# Side-chain changes in a minibinder against Cgi121

The target was the KEOPS complex subunit Cgi121 from Methanobrevibacter.

Target sequence: MVIDDFDVRILGFTGVVDSVDDLLSDLDGLSGNDDSVVQLLDADGIAGKKHVLHAVNQSILAFDRGDNFANDLGVEVCLRCSAQRQISKAFRLLGLKKGKMNLCAILINGNNKIIDYLNDKFERNDDVLLPVSSNLINIFDLMPEECNSYAYEDIVIDRISKLAVDY

Starting binder sequence: SVHTLINKLAHKIAGDVNEIDEKELEKILSGIAKAGDQDAKKVVEKLVEELKEAKNEDNKKKVDKVISMMEEVISKI

Predicted starting complex, target first:
């Protein structure tokens, strides 16, 4: 009843963030309804579209069950994408930063005005969502034996699944 | 929106809490308090009090308490 009711779009971009607060305010002005969430993440910590979709699904399920760590769905997605329970750590790893960035835009029940704004402000590039080993090893503290046996995306997905269990 | 205000606060906590512009922070917290219920307003009021005390005492324990309270606001509102 809950999961299939969400329109989820995952878009990659490159560009320059001049002001985090101004960017967030601009996106707020474009939202068409209260059901929409736009969350921007640092794509350098993304291990693929499956990684992001898994985090979004876990976030939506957590809200349905009352197991969410945060009451804001965008914050919850950041926590699960980073496999962190601490908000400061999650946003340090995957939050927006001033300067040149690779961006992952996550739109939940978003609209075309938001997409048009992002396409105008940044350069569309879904390749930023592909795993970069050195980034993921650092962000997720990956061990050599994991990296030798499994794809990076699968390792990160496993970390996200274990976040709720290992509590 | 509350989503936007919470997101701004989350990005500020990711950086150096001591470098946050106090006036900007007060605006964000005021907006969150207006949008929230009585529990949210109470948490925000306690955070404002702790921020004032932290300015008067430059020690790690007070900074850690402020960070913890900001996380509470972000998570519960």
């Amino acid at each position: 009843m809950v999961i299939d009711d969400f329109d989820v779009r995952i878009l990659g971009f490159t560009g320059v963030v001049d002001s985090v607060d101004d960017l967030l305010s601009d996106l707020d002005g474009l939202s068409g309804n209260d059901d929409s969430v736009v969350q921007l993440l640092d794509a350098d910590g993304i291990a693929g579209k499956k990684h992001v979709l898994h985090a979004v699904n876990q976030s939506i399920l957590a809200f349905d069950r009352g197991d969410n760590f945060a009451n804001d769905l965008g914050v919850e997605v950041c926590l699960r994408c980073s496999a962190q329970r601490q908000i400061s750590k999650a946003f340090r790893l995957l939050g927006l930063k001033k300067g040149k960035m690779n961006l992952c835009a996550i739109l939940i029940n978003g609209n075309n005005k938001i997409i048009d704004y992002l396409n105008d402000k940044f350069e569309r590039n879904d390749d930023v969502l592909l795993p970069v080993s050195s980034n993921l090893i650092n962000i997720f503290d990956l061990m050599p034996e994991e990296c030798n046996s499994y794809a990076y995306e699968d390792i990160v997905i496993d970390r996200i699944s274990k976040l709720a269990v290992d509590y | 929106s509350v989503h936007t205000l919470i997101n701004k606060l989350a990005h500020k906590i990711a950086g150096d809490v001591n470098e946050i512009d106090e006036k900007e922070l007060e605006k964000i917290l005021s907006g969150i308090a207006k949008a929230g219920d009585q529990d949210a307003k109470k948490v925000v009021e306690k955070l404002v009090e702790e921020l004032k005390e932290a300015k008067n005492e430059d020690n790690k324990k007070k900074v850690d308490k402020v960070i913890s309270m900001m996380e509470e606001v972000i998570s519960k509102i």

Each effect described here rests on a model's assessment of a predicted interface, so structures and outcomes alike were computed, not measured.

## Helix 1 and the patch around target Ile87

Once p.Ala10Glu was made, the predicted interaction with the target stayed about as it was in the starting design. Ala10, in binder helix 1, had rested against target Phe91, and the longer glutamate also reached target Val75 and Ile87. Binder helix 3 picked up contacts with target Asn71, while binder His3, Ile6 and Glu71 gave up some of theirs. The added packing may have been offset by the cost of placing a charge among hydrophobic side chains. The starting design remained the parent sequence, meaning the best design so far.

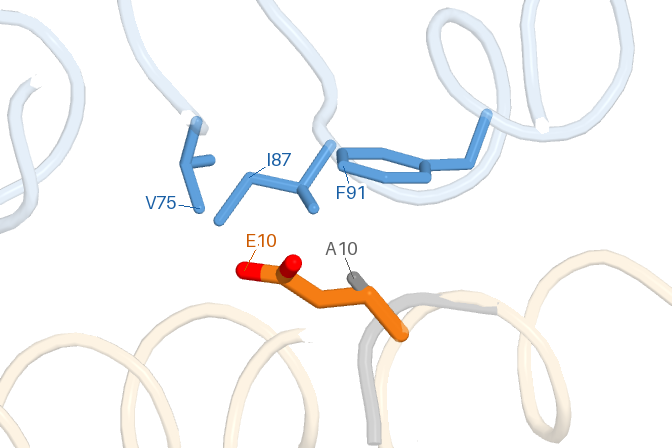
The p.Ala10Glu change, with the old side chain in gray, the new one in orange and target Val75, Ile87 and Phe91 in blue. Only one of the repeated predictions is pictured each time, with dashes for its possible hydrogen bonds; a bond that most other predictions lack is treated as absent in the text.

With p.Lys8Arg, the binder was expected to bind about as before. Both side chains lay against target Asp21 and Leu24, but arginine traded lysine's hydrogen bond to target Ser25 for a salt bridge with Asp21. One polar interaction apparently made up for the other, and the change was not kept.

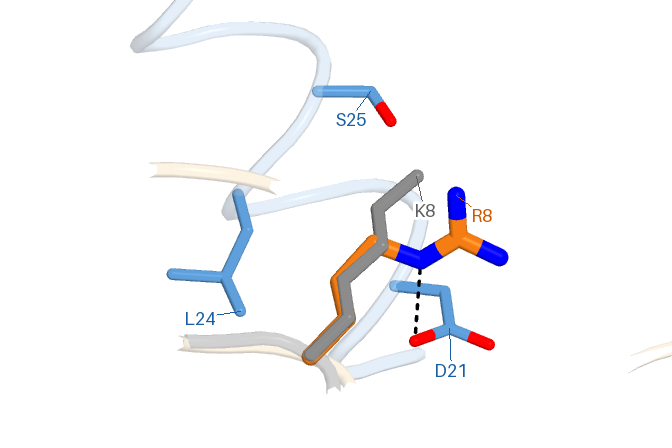
The p.Lys8Arg change beside target Asp21, Leu24 and Ser25.

In terms of predicted binding, p.Ile13Asn/p.Glu71Met made the binder far inferior to the parent sequence. Binder Ile13 had packed against target Ser88, which asparagine only grazed. Glu71, in binder helix 4, had lain along target Gln86, Ile87 and Ser88, hydrogen bonding to the Ile87 and Ser88 backbone and to the Ser88 side chain. Methionine kept only the packing against Ile87. A carboxylate is a good partner for exposed backbone amides, so its loss was a plausible cause, although this variant could not separate the changes. Both were dropped.

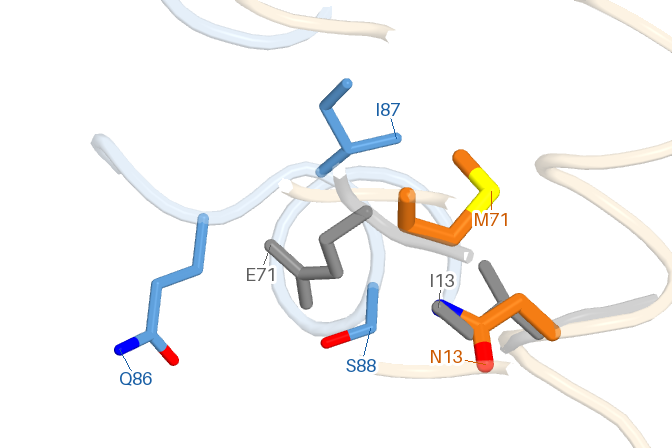
The p.Ile13Asn/p.Glu71Met changes with target Gln86, Ile87 and Ser88.

## The acidic side: target Asp21 and Asp28

The change p.Lys12His yielded a binder modelled to grip the target about as firmly as the parent sequence. Lys12, in binder helix 1, had formed a salt bridge with target Asp21, whereas histidine hydrogen bonded to that aspartate and leaned against it. This suggested that a polar partner could serve without a full positive charge. Lys12 stayed.

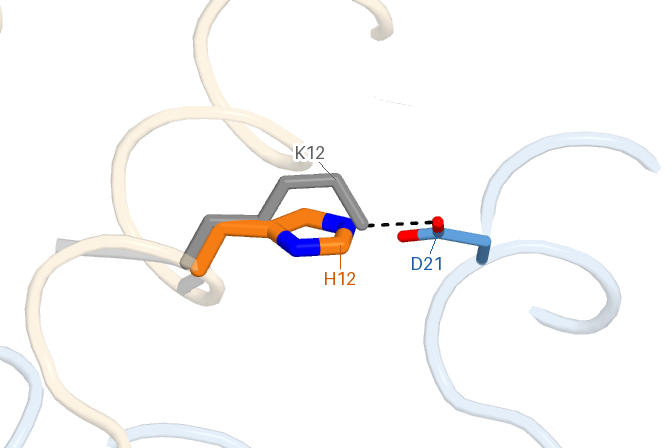
The p.Lys12His change next to target Asp21.

When p.Ser1Gln was made, computed binding was essentially untouched. The binder's first residue kept its backbone hydrogen bond to target Asp28, while serine's side-chain hydrogen bond to that residue gave way to packing. A contact made through the backbone depends little on the side chain, which may explain the tolerance. Ser1 was retained.

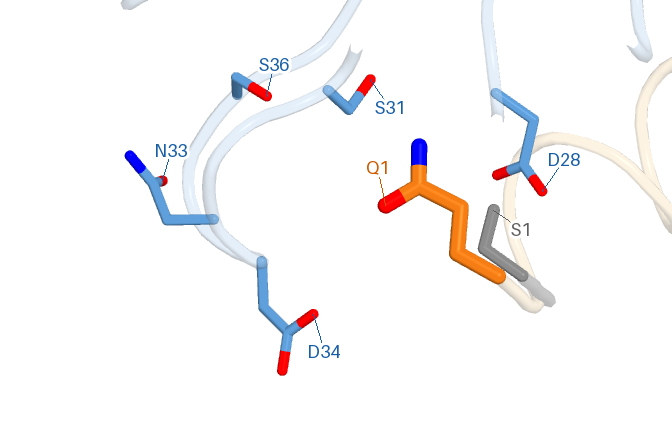
The p.Ser1Gln change with target Asp28, Ser31, Asn33, Asp34 and Ser36.

## The loop after binder helix 1

Following p.Asn18Gln, the binder was predicted to bind more strongly. Neither side chain made a lasting contact with the target from this loop. The differences appeared near the binder's C-terminus, where Ile74 gained a backbone-to-backbone hydrogen bond with target Asn71, and binder Ser75 bonded to the backbone of target Phe69. An indirect effect on how the helices sat was possible, but the local contacts did not explain the gain. This variant became the parent sequence.

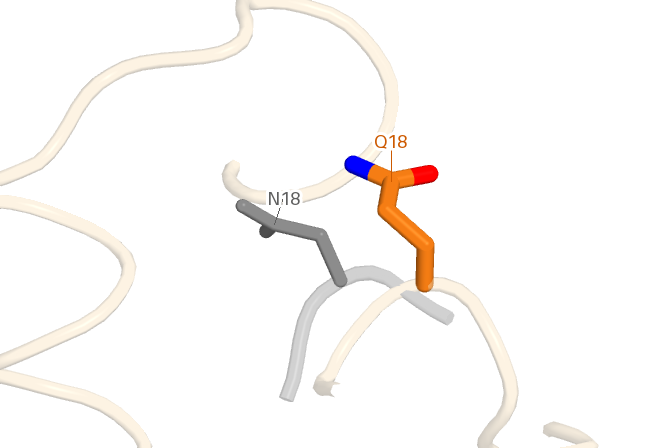
The p.Asn18Gln change, with no target residue near enough to be drawn.

## The hydrophobic surface around target Phe91

Once p.His11Met was made, the modelled interaction was undermined. His11, in binder helix 1, had nestled among target Val20, Phe91, Gly95 and Leu96 and hydrogen bonded to the Leu96 backbone. Methionine touched the same residues but lost that bond, suggesting that hydrophobic filling alone was not enough. Binder Asn7 also lost contact with target Leu24, and the C-terminal hydrogen bonds that had come with Gln18 gave way to other contacts. The change was discarded.

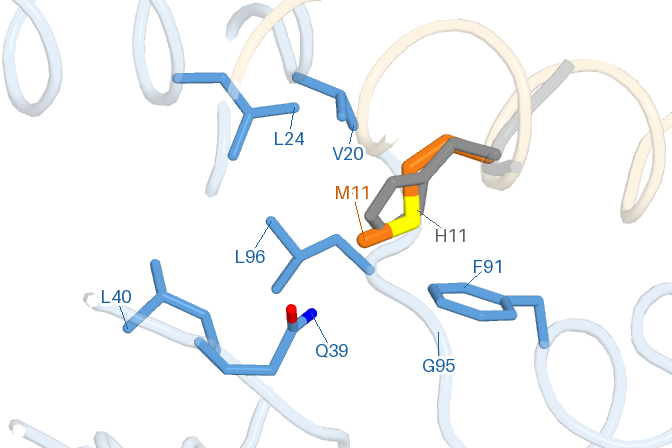
The p.His11Met change among target Val20, Phe91, Gly95, Leu96 and their neighbours.

With p.His11Gln, the binder was expected to bind less avidly than the parent sequence. Glutamine preserved the hydrogen bond to the target Leu96 backbone and still met target Val20, Phe91 and Leu96, but no longer Gly95. The losses elsewhere matched those seen with methionine. Taken together, these variants suggested that histidine's flat, polar ring supplied a combination of shape and hydrogen bonding that neither flexible replacement could match. His11 stayed.

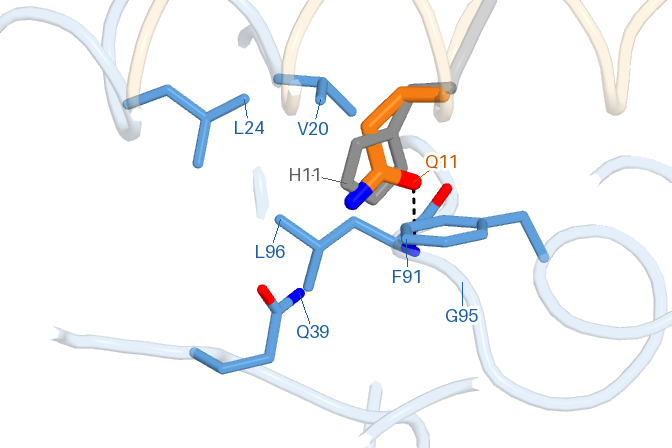
The p.His11Gln change with target Val20, Leu24, Gln39, Phe91, Gly95 and Leu96.

For predicted binding, p.Ser1Arg/p.His11Val left the binder inferior to the parent sequence. Binder Arg1 formed a salt bridge with target Asp28 and hydrogen bonded to the backbone of target Asn33 and Ser36. The short, nonpolar Val11 lost both the contact with target Gly95 and the bond to the Leu96 backbone. Given the other substitutions at position 11, valine was the likelier culprit, though arginine was never tested alone. Neither was carried forward.

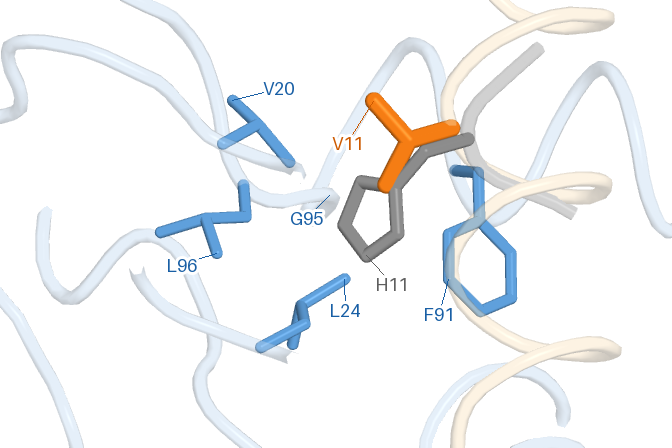
The p.His11Val change with target Val20, Leu24, Phe91, Gly95 and Leu96.

The change p.Ala10Asp yielded a binder computed to grip more firmly than the parent sequence. Aspartate kept alanine's contact with target Phe91 and added target Ile87. Binder Ala14 took over from Ile13 against target Ser88, binder Glu71 lost its bond to the Ser88 backbone, and Asp39 in binder helix 3 gained packing and a hydrogen bond with target Asn71.

Aspartate is an unlikely partner for hydrophobic residues, and glutamate here had made little difference to the starting design. The benefit may therefore have come from the wider rearrangement. Asp10 joined Gln18 in the parent sequence.

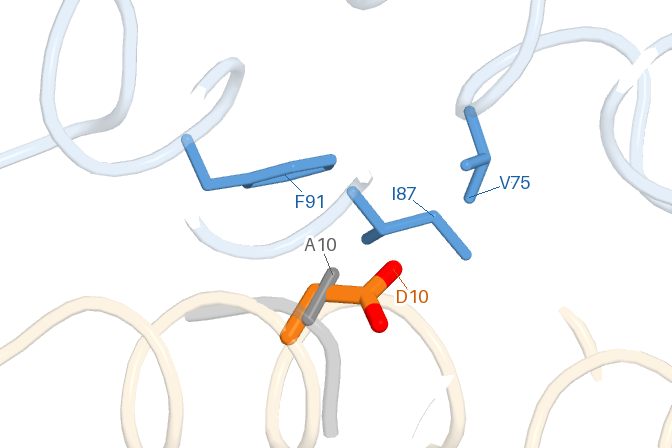
The p.Ala10Asp change facing target Val75, Ile87 and Phe91.

## Binder helix 3 and the target loops

When p.Asp39Asn was made, predicted binding was about the same. Like aspartate, asparagine sat against target Asn71 and hydrogen bonded to it, so the contact did not seem to need a negative charge. A new hydrogen bond from the backbone of binder Ala14 to target Arg92 brought no evident advantage, and Asp39 was retained.

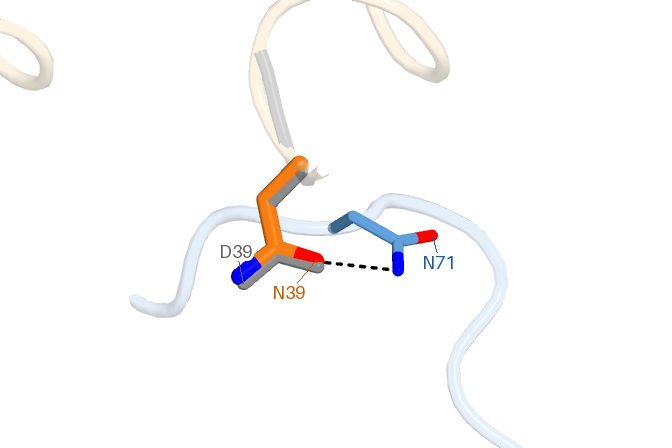
The p.Asp39Asn change beside target Asn71.

Following p.Glu50Lys, the binder was predicted to bind far more weakly. Glu50, in binder helix 3, had packed against target Gln86 and Ile87 and hydrogen bonded to the Ile87 and Ser88 backbone and the Ser88 side chain. Binder Glu71 had made those same bonds in the starting design, so helix 3 had apparently replaced helix 4 on this patch in the models.

The lysine variant could not be placed reliably on the target, leaving no new contacts to interpret. Lysine's ammonium group cannot accept hydrogen bonds from backbone amides, and the charge reversal probably removed an anchor. Glu50 stayed.

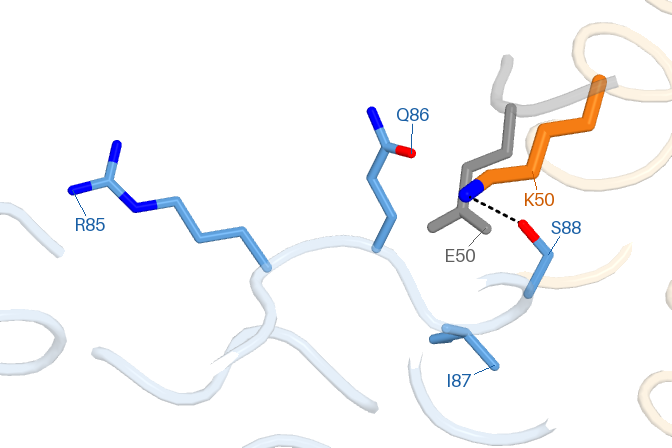
The p.Glu50Lys change with target Arg85, Gln86, Ile87 and Ser88.

## The contact faces of binder helices 1 and 3

Once p.Lys8Met/p.Lys12Arg was made, the computed interaction was roughly preserved. Binder Met8 still lay against target Asp21 and Leu24 but lost the hydrogen bond to Ser25, while binder Arg12 maintained the salt bridge with Asp21. Binder Asn7 also met target Phe91, and the binder's Ala14 backbone bonded to target Arg92. As with the earlier arginine at position 8, a long side chain seemed sufficient without the Ser25 bond. The parent sequence was unchanged.

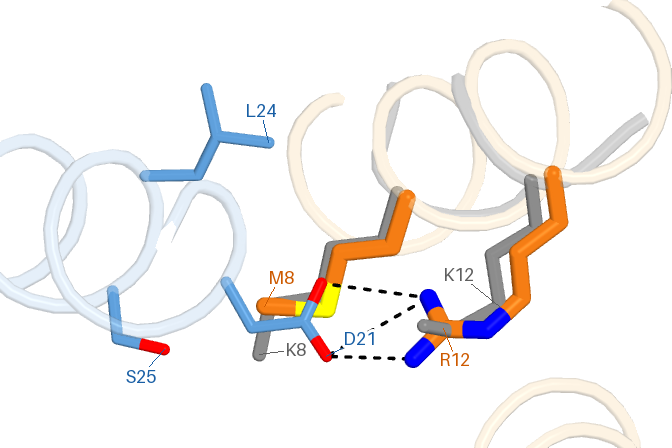
The p.Lys8Met/p.Lys12Arg changes near target Asp21, Leu24 and Ser25.

With p.Asp10Ala/p.Ala14Gly, the binder was expected to bind more avidly. Restoring binder Ala10 gave up contact with target Ile87 and kept Phe91. Binder Ala14 had pressed against target Ser88, Phe91 and Arg92, which glycine hardly reached, and binder His3 lost its bond to the backbone of target Val38.

These losses did not explain the gain. Glycine usually costs helix stability, but removing a methyl group may have eased a tight fit. Both changes were carried forward. The new parent sequence differed from the earlier p.Asn18Gln variant only by Gly14, which pointed to glycine being helpful alongside Ala10.

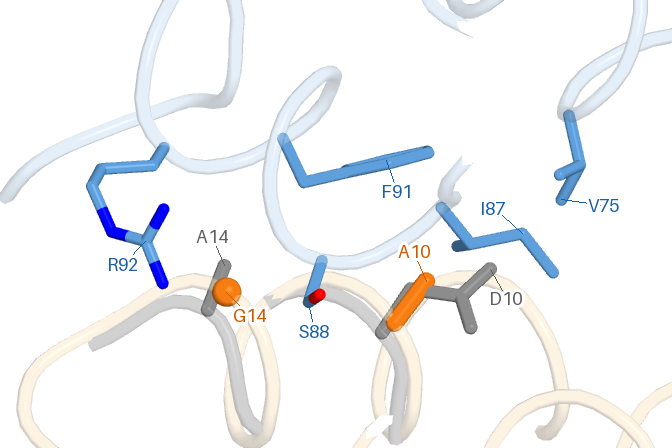
The p.Asp10Ala/p.Ala14Gly changes with target Val75, Ile87, Ser88, Phe91 and Arg92.

In terms of modelled binding, p.Ile6Tyr made the binder inferior to the parent sequence. Both side chains in binder helix 1 rested on target Asp72, and binder His3 regained its bond to the target Val38 backbone, so the contacts offered no clear cause. The bulkier ring found no new partner and may have fitted less comfortably. Ile6 was kept.

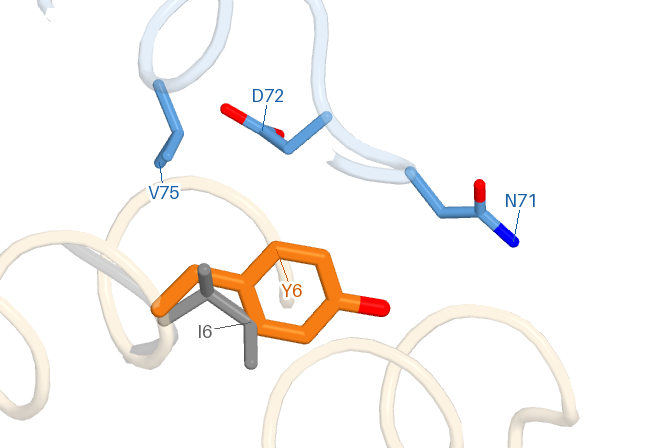
The p.Ile6Tyr change near target Asn71, Asp72 and Val75.

The pair p.Ala10Met/p.Lys46His yielded a binder predicted to grip far less firmly than the parent sequence. Binder Met10 reached target Ile87 as well as Phe91. Lys46, in binder helix 3, had stretched across target Phe69 and Ile87 and hydrogen bonded to the backbone of target Arg85. Histidine lost that bond and only brushed Phe69 and Ile87, and binder Leu47 also came away from Ile87. Loss of lysine's reach, crowding by methionine, or both could have been responsible. Neither change was kept.

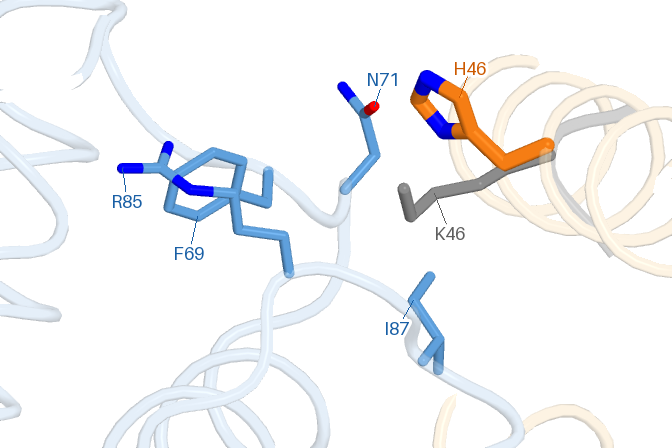
The p.Lys46His change with target Phe69, Asn71, Arg85 and Ile87.

## The whole interface

The best design overall was p.Ala14Gly/p.Asn18Gln relative to the start. Its predicted binding was far better than that of the starting design, and its interface was modelled with confidence.

Final binder sequence: SVHTLINKLAHKIGGDVQEIDEKELEKILSGIAKAGDQDAKKVVEKLVEELKEAKNEDNKKKVDKVISMMEEVISKI

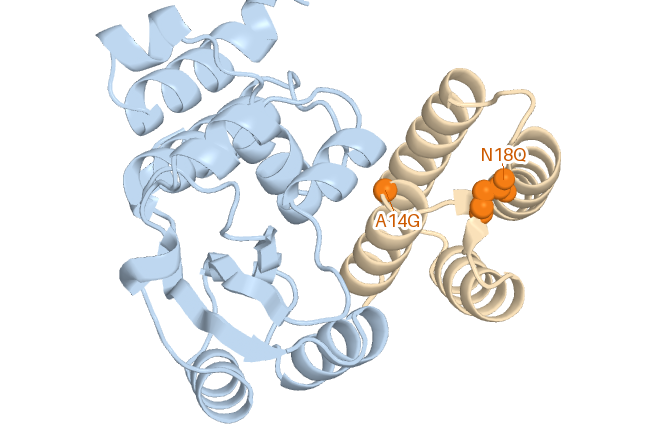
The final complex, with the target in pale blue, the binder in pale orange and the changed residues of p.Ala14Gly/p.Asn18Gln as orange spheres.

The predictions favored an interface carried by binder helices 1 and 3. On helix 1, they preferred histidine at position 11, combining packing against target Val20, Phe91, Gly95 and Leu96 with a hydrogen bond to the backbone. Small residues did best nearby, with Ala10 and Gly14 the preferred pair, although Asp10 helped when position 14 was alanine. Gln18 was favored in the following loop without an evident contact of its own.

On helix 3, the models favored a carboxylate at position 50 to meet the backbone of target Ile87 and Ser88, probably supported by the long Lys46 and hydrophobic Leu47. Other binder positions were more forgiving: serine or glutamine at 1, a long side chain at 8, a partner for target Asp21 at 12, and aspartate or asparagine at 39.

The predictions argued against lysine at binder position 50, tyrosine at 6 and replacing His11, as well as the pairs p.Ile13Asn/p.Glu71Met and p.Ala10Met/p.Lys46His. Added contacts were a poor guide by themselves, and the favored designs preserved the snug histidine and the hydrogen bonds to the target backbone around Ile87.